# Mutating a nanobody against the ribonuclease P protein component

The target is the ribonuclease P protein component from Chromatiales: MPSLAFTRAQRLLKPEQFTRVFRTGRRRGDACFTVIATSGPGPSARLGLAVSKKVSKSAVQRNRIKRLVRESFRKHGADYGKLDIVVMARPGAAGCDNAALTNSIDTLLERTARLCDASRSS

We start from this nanobody, numbered sequentially along its chain: EVQLVESGGGLVQAGGSLRLSCVASGISDDGEYDAWYRQPPGNERDWVATILDERTFYADSVKGRFTVSRDNAKNTLYLQMNSLEPEDTATYYCWDILNNIWGQGTLVTVSS

The two are predicted to dock like this:
Amino acid sequence: MPSLAFTRAQRLLKPEQFTRVFRTGRRRGDACFTVIATSGPGPSARLGLAVSKKVSKSAVQRNRIKRLVRESFRKHGADYGKLDIVVMARPGAAGCDNAALTNSIDTLLERTARLCDASRSS
Amino acid sequence: EVQLVESGGGLVQAGGSLRLSCVASGISDDGEYDAWYRQPPGNERDWVATILDERTFYADSVKGRFTVSRDNAKNTLYLQMNSLEPEDTATYYCWDILNNIWGQGTLVTVSS
């Protein structure tokens, strides 16, 4: 059965991993998130997250946002190919319910992945 | 409209210290996702330091000597540079990663 697990190997954790995505990546954003992605060296997509205390002082709210992003990546990450992806929450994310956040991140991940594919095709 | 203005650059002897400032205008308190880059004369722009909320990251060449910090009340990003070396000579730029906005740079010259 295919696994939808989110493993440590699928995480961006080191400074150089984040820096490379920021330097070379393609970006899309809305009121809730900014997503930056670039081609990665691994066998599958990897995700890095940043949800600042300026987005919400509530740890519960920040963890909610992180969980929804991870769930979207877990469900759809196999479709993105070999991308390194950073998701940064914007202040607007705190005001969104779960459905709105899920729709936002699903859309942004798909659009950013397509943007990375288009760059490689041209 | 957001603008970033760096200041604090100048001429300094090797072993000295400088503190760079980067003041953001036009947007209050949007996230803490900022970086410092530098461009040595005749070279590509190199990463120096990043602040992602409470996490700070440093290039190996500056680790232990440079400190990035932020004063949110003043919308100001700082780079404290200690034990400066001639190789630190560069134009230093701040970058608002979230909004993809760069400052215009401040020159640091470290003499031997």
């Amino acid at each position: 059965m295919p696994s939808l697990a989110f493993t440590r190997a699928q995480r961006l954790l080191k400074p150089e991993q984040f820096t490379r995505v920021f330097r070379t990546g393609r970006r899309r954003g809305d009121a809730c998130f900014t997503v930056i992605a670039t081609s990665g060296p691994g066998p599958s997509a990897r995700l890095g997250l940043a949800v600042s205390k300026k987005v919400s002082k509530s740890a519960v709210q920040r963890n909610r946002i992180k969980r929804l992003v991870r769930e979207s990546f877990r469900k759809h990450g196999a479709d993105y190919g070999k991308l390194d992806i950073v998701v940064m929450a914007r202040p607007g994310a705190a005001g969104c319910d779960n459905a709105a956040l899920t729709n936002s991140i699903d859309t942004l991940l798909e659009r950013t992945a397509r943007l990375c594919d288009a760059s490689r095709s041209s | 409209e957001v603008q970033l203005v760096e200041s604090g650059g100048g001429l300094v002897q090797a072993g000295g210290s400088l503190r760079l400032s980067c003041v953001a205008s036009g947007i209050s308190d949007d996230g803490e996702y900022d970086a410092w880059y530098r461009q040595p004369p005749g070279n590509e722009r190199d990463w120096v330091a990043t602040i992602l909320d409470e996490r700070t990251f440093y290039a190996d060449s500056v680790k232990g000597r440079f400190t990035v910090s932020r004063d949110n009340a003043k919308n100001t990003l700082y780079l404290q540079m200690n034990s400066l070396e001639p190789e630190d000579t560069a134009t230093y730029y701040c970058w608002d990663i979230l909004n993809n906005i760069w400052g215009q740079g401040t020159l640091v010259t470290v003499s031997s």

Every structure and every effect on binding here comes from a computer prediction, and none is measured.

## 1. p.Arg55Gly

We begin in the binder's CDR2 with p.Arg55Gly, which ranks far worse than the starting design. Arg55 hydrogen-bonds to the backbone of target Leu49, and with glycine the nanobody can no longer be placed reliably. Glycine removes the side chain and loosens the loop, and either could be responsible.

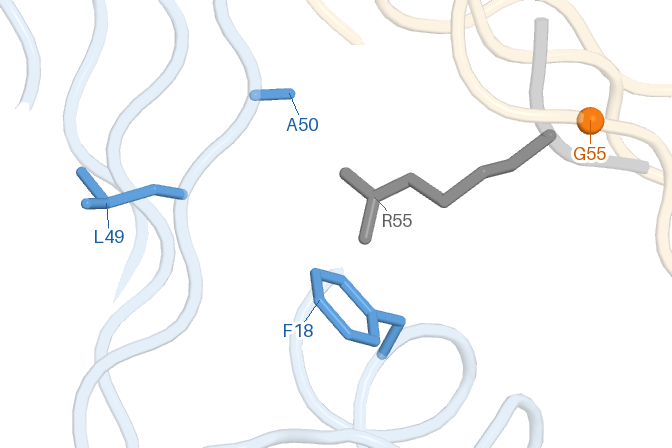
Here p.Arg55Gly is laid onto the earlier pose, with the old side chain gray, the new residue orange, and target Phe18, Leu49 and Ala50 blue. Here and below, any dashes link polar atoms that lie close in one sampled model; some don't hold up in repeat predictions, and the text doesn't count them.

## 2. p.Phe57Lys/p.Leu98Phe

The pair p.Phe57Lys/p.Leu98Phe is predicted to impair binding severely. Binder Phe57 rests against target Pro15 and Phe18, while binder Leu98 lies on target Met88 and Arg90 and bonds through its backbone to Arg27. The variant finds no convincing binding position. Lysine may suit that nonpolar patch poorly, or phenylalanine may be too bulky, but we cannot separate the two.

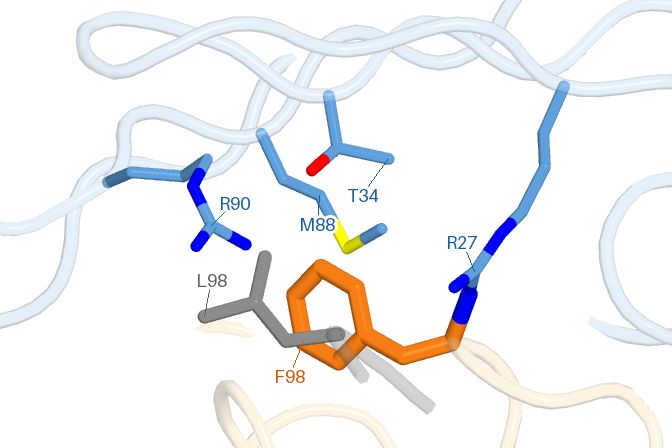
The p.Leu98Phe site is shown with target Arg27, Thr34, Met88 and Arg90.

## 3. p.Arg55Tyr/p.Asn100Asp

With p.Arg55Tyr/p.Asn100Asp, the variant comes out behind in the prediction. Binder Asp100 keeps asparagine's contact with target Arg27 and adds a salt bridge. Binder Tyr55, however, gives up the bond to target Leu49 and finds no lasting partner. The binder also loses Tyr33's bonds to the target backbone at Ala50 and Ala89, and Glu54's packing against target Lys53. These losses plausibly outweigh the new charge pair.

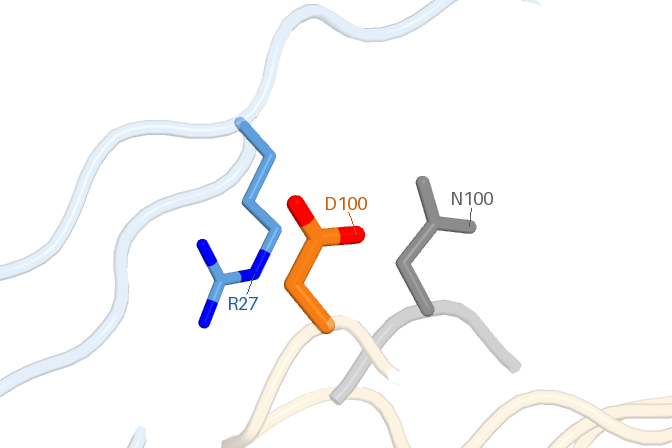
The p.Asn100Asp mutation appears beside target Arg27.

## 4. p.Leu52Ser

Next is p.Leu52Ser, expected to reduce affinity greatly. This CDR2 leucine leans on Phe18 and Phe22, aromatic residues on one face of a target helix. With serine, the binding arrangement becomes uncertain, probably because a small polar group covers those rings poorly.

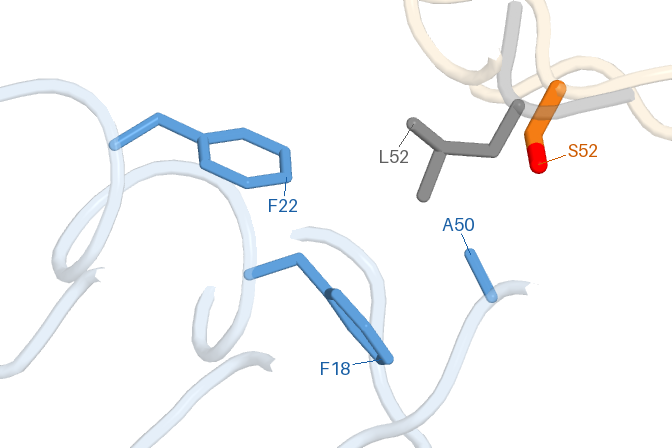
The p.Leu52Ser variant is overlaid on the earlier pose, with target Phe18, Phe22 and Ala50.

## 5. p.Asp53Lys

What about reversing a charge? With p.Asp53Lys, the modelled interface deteriorates sharply. Binder Asp53 touches target Ser52 and hydrogen-bonds to the backbone of target Lys53, whereas the variant has no dependable placement. A lysine side chain cannot accept hydrogen bonds, and this lysine-rich target loop may also repel it.

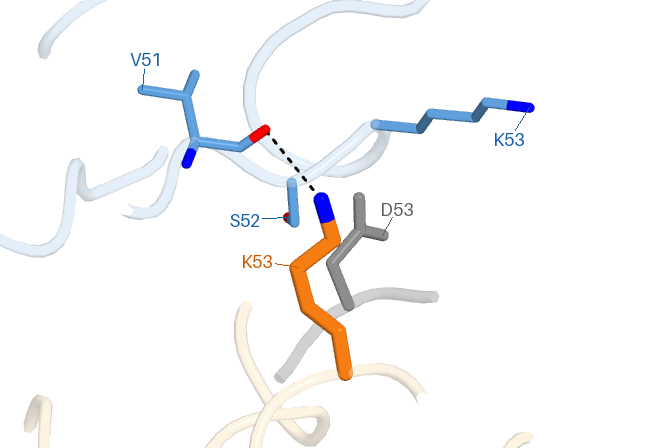
The p.Asp53Lys mutation is drawn with target Val51, Ser52 and Lys53.

## 6. p.Asn99Leu

Moving to CDR3, p.Asn99Leu ranks far worse. Asparagine hydrogen-bonds to target Arg90, while leucine only grazes target Arg27. Contacts shift elsewhere too: binder Tyr37 and Thr50 pick up target Phe22 as binder Trp95 leaves it. The cost may come from the missing bond or from this wider rearrangement.

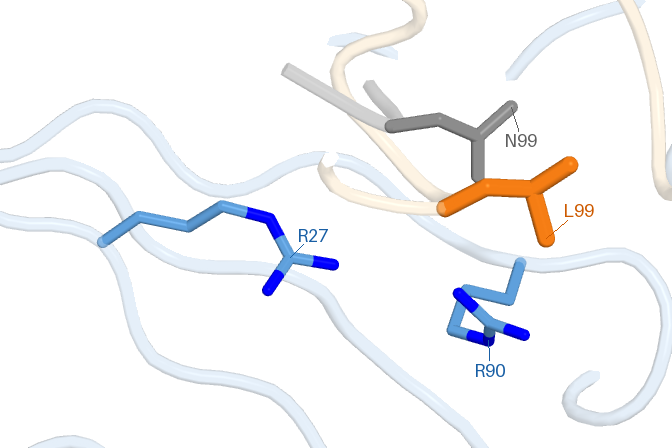
Target Arg27 and Arg90 accompany p.Asn99Leu in this view.

## 7. p.Leu98His

One residue back, p.Leu98His is predicted to improve binding, and it gives us a new working design. Histidine preserves leucine's packing against target Met88 and Arg90 and its backbone bond to Arg27. It adds hydrogen bonds to target Thr34 and the backbone of Ala89, and another from its own backbone to Arg90. A flat ring with polar nitrogens seems to suit a site offering both surface to cover and bonding partners.

Farther away, binder Trp47 and Thr50 gain contact with the target helix around Phe22, although binder Tyr33 loses its bonds to target Ala50 and Ala89.

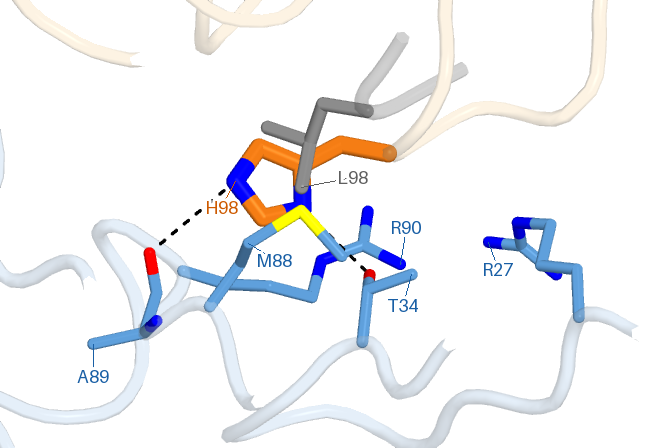
The p.Leu98His mutation is shown among target Arg27, Thr34, Met88, Ala89 and Arg90.

## 8. p.Phe57Tyr

With His98 carried forward, p.Phe57Tyr comes out far behind in the prediction. In the working design, binder Phe57 nestles against target Pro15, Phe18 and Phe22. Adding just a hydroxyl leaves the complex without a well-defined arrangement, which suggests that this nonpolar patch has little room for a polar group.

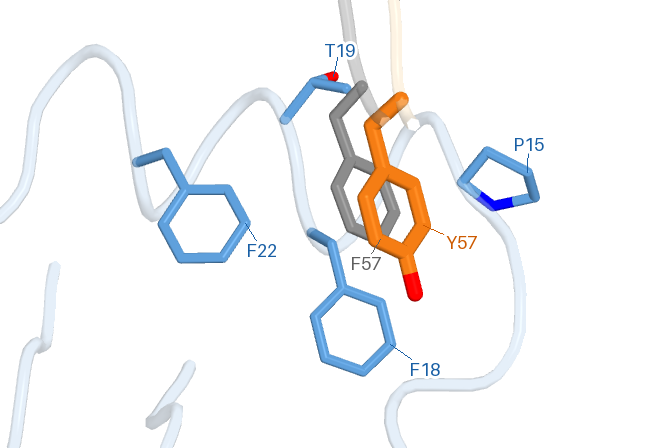
Here p.Phe57Tyr appears with target Pro15, Phe18, Thr19 and Phe22.

## 9. p.Arg55Lys

Returning to binder position 55, p.Arg55Lys is expected to reduce affinity substantially. Lysine keeps the positive charge, yet it loses the bond to target Leu49's backbone and makes no consistent contact. Taken with glycine and tyrosine, this suggests that the site needs arginine's reach and its hydrogen-bonding guanidinium group.

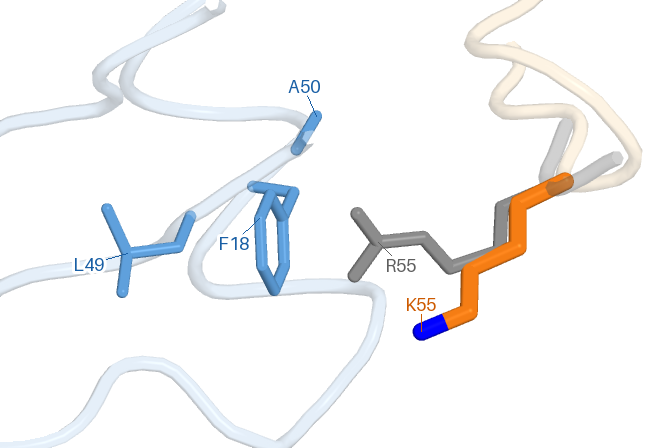
The p.Arg55Lys site is drawn with target Phe18, Leu49 and Ala50.

## 10. p.Asn100Asp

Now p.Asn100Asp comes as a single mutation. It ranks better and joins His98 in the working design. Both side chains lie against target Arg27, and this model shows no salt bridge, so the contacts alone do not explain the gain. General attraction between acid and arginine is a reasonable guess. The result also makes Tyr55 the likelier culprit in variant 3, though the background differs.

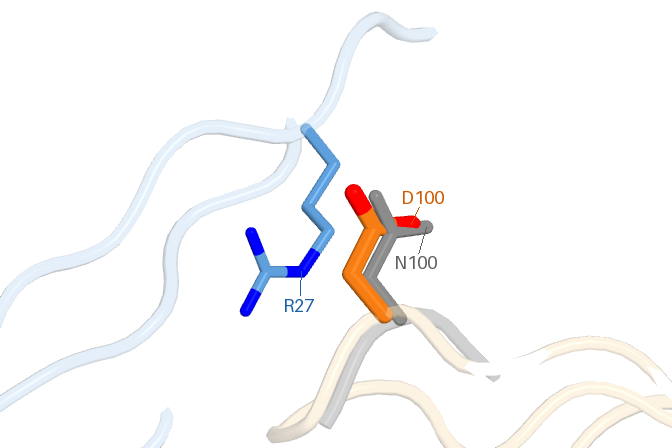
This view shows p.Asn100Asp with target Arg27.

## 11. p.Asp34Leu

In CDR1, p.Asp34Leu makes the modelled interface deteriorate markedly. Neither residue holds a contact with the target, so the effect is presumably indirect. Binder Asp30 leaves target Pro91, and binder Trp47 leaves target Phe22 and Arg23, while binder Tyr33 and Leu52 gain contacts. Perhaps Asp34 helps position its neighbours, but the cause is unclear.

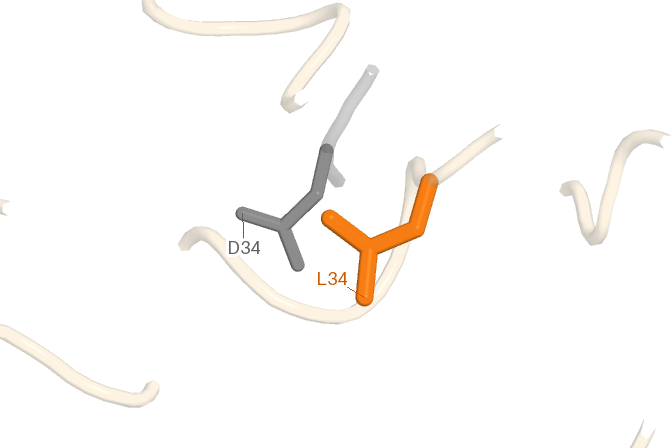
The p.Asp34Leu site is shown with no target residue near enough to draw.

## 12. p.Gly31Asn/p.Glu32Tyr

The pair p.Gly31Asn/p.Glu32Tyr comes out ahead in the prediction, and both mutations are carried forward. Binder Gly31 only brushes target Lys54, and Asn31 has no regular partner. Binder Glu32 bonds to target Ser52 and touches Lys54. Tyrosine instead spreads across target Ser52, Lys54 and Pro91 and hydrogen-bonds to the backbone of Ala89.

Meanwhile, binder Asp53 gains a bond to target Ser52, and binder Asn99 loses its bond to target Arg90. The tyrosine's broader footprint is a tempting explanation, but no variant isolates it, so the credit belongs to the pair.

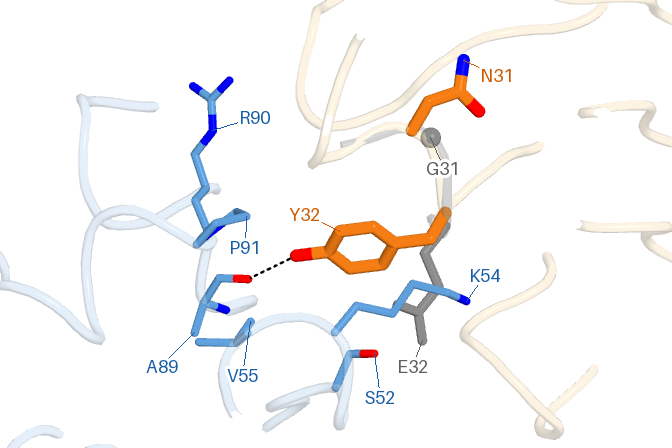
The p.Gly31Asn/p.Glu32Tyr pair appears with target Ser52, Lys54, Val55, Ala89, Arg90 and Pro91.

## 13. p.Asp100Arg

Back in CDR3, p.Asp100Arg is predicted to impair binding strongly. In the current working design, binder Asp100 does form a salt bridge with target Arg27. Arginine keeps the packing but puts two positive charges together. Binder Trp95 also loses target Ile36, although binder Asn99 regains its bond to target Arg90. With aspartate preferred over both asparagine and arginine, charge probably governs this position.

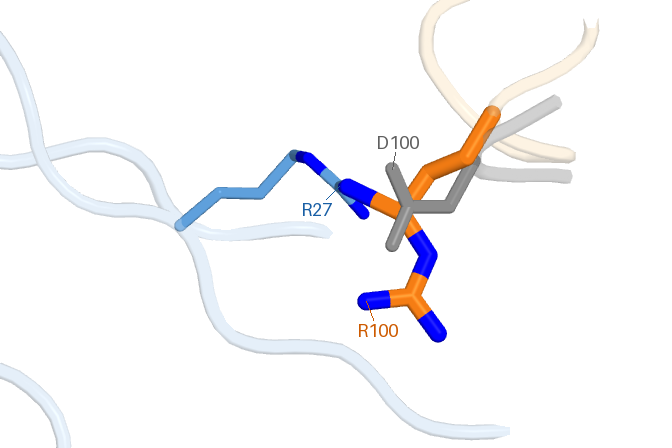
Target Arg27 is drawn alongside p.Asp100Arg.

## 14. p.Asp29Phe/p.Asp30Glu

The CDR1 pair p.Asp29Phe/p.Asp30Glu ranks far worse. Both binder aspartates touch target Pro91, and Asp30 forms a salt bridge with target Arg90. In the variant, Phe29 finds no stable contact, and Glu30 pairs with target Lys54 instead. The new salt bridge apparently cannot replace the hold on Arg90 and Pro91, though either mutation could be at fault.

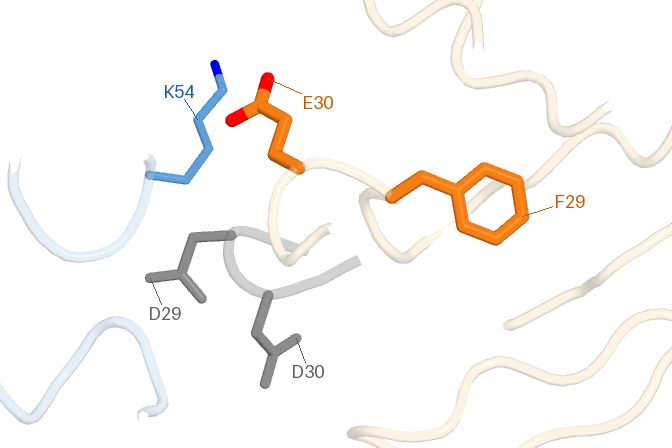
The p.Asp29Phe/p.Asp30Glu pair is shown with target Lys54, the old binder laid onto the new pose.

## 15. p.Asp53Leu

For p.Asp53Leu, we see a large drop in expected affinity. Leucine trades aspartate's hydrogen bond to target Ser52 for packing against Ala50 and Ser52. Binder Tyr33 loses its hold on those same target residues, even as binder Leu52 and Ile97 gain contacts. Leucine may be displacing a useful neighbour and, like lysine earlier, its side chain cannot accept a hydrogen bond.

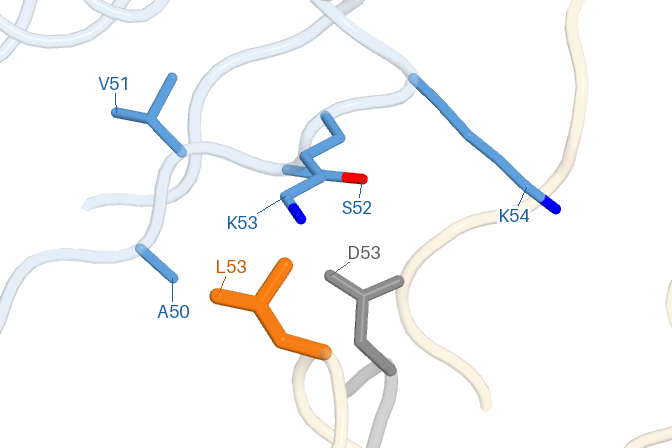
Here p.Asp53Leu is drawn with target Ala50, Val51, Ser52, Lys53 and Lys54.

## 16. p.His98Asp

With p.His98Asp, the modelled interface deteriorates greatly. Aspartate retains the bonds to target Arg27 and Thr34, but loses histidine's packing against Met88 and Arg90 and its bonds to Ala89 and Arg90. Binder Asp29 also leaves target Pro91, and binder Asp30 loses its salt bridge to target Arg90. Polarity alone seems insufficient without the ring's size and shape.

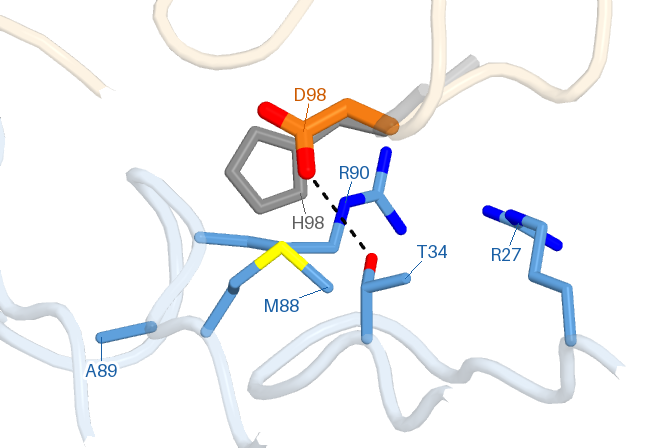
The p.His98Asp mutation appears among target Arg27, Thr34, Met88, Ala89 and Arg90.

## What this target wants from a binder

The best design is variant 12, which carries p.Gly31Asn/p.Glu32Tyr/p.Leu98His/p.Asn100Asp. It ranks far better than the start, and its interface is predicted with confidence.

Here is its sequence: EVQLVESGGGLVQAGGSLRLSCVASGISDDNYYDAWYRQPPGNERDWVATILDERTFYADSVKGRFTVSRDNAKNTLYLQMNSLEPEDTATYYCWDIHNDIWGQGTLVTVSS

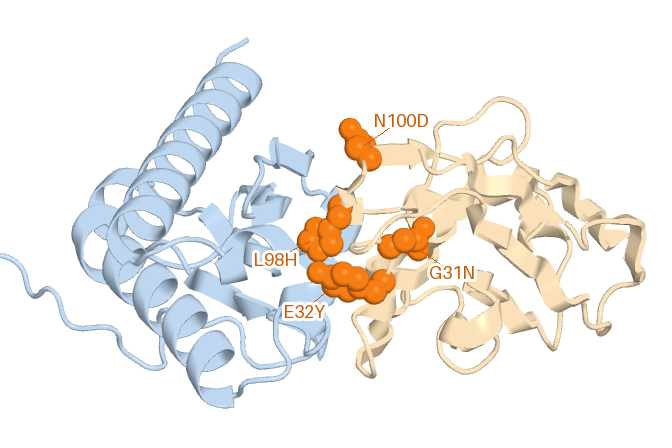
The whole final complex shows the target in pale blue and the binder in pale orange, with side chains changed from the start as orange spheres.

So what do the predictions favor? First, they favor nonpolar cover for the target helix bearing Phe18 and Phe22. Binder Trp47, Thr50, Leu52 and Phe57 lie here, and more polar replacements at 52 or 57 fare badly.

Second, they favor specific hydrogen bonds along the target from Leu49 to Lys54, with arginine at binder position 55 and aspartate at 53. Binder Tyr33 and Tyr32, the latter tested only with Asn31, contribute both aromatic packing and bonds to the target backbone.

Third, they favor acids facing the target's arginines: binder Asp100 at target Arg27 and, less certainly, binder Asp30 at target Arg90. Binder Trp95 and Ile97 supply packing nearby, while position 98 does best with histidine, which both packs and hydrogen-bonds.

The predictions argue against positive charge at binder positions 53 and 100, and against leucine in place of binder Asp34, Asp53 or Asn99, even where the original residue has no steady target contact. They also warn us about conservative swaps: lysine at 55 and tyrosine at 57 are small chemical steps with large predicted costs.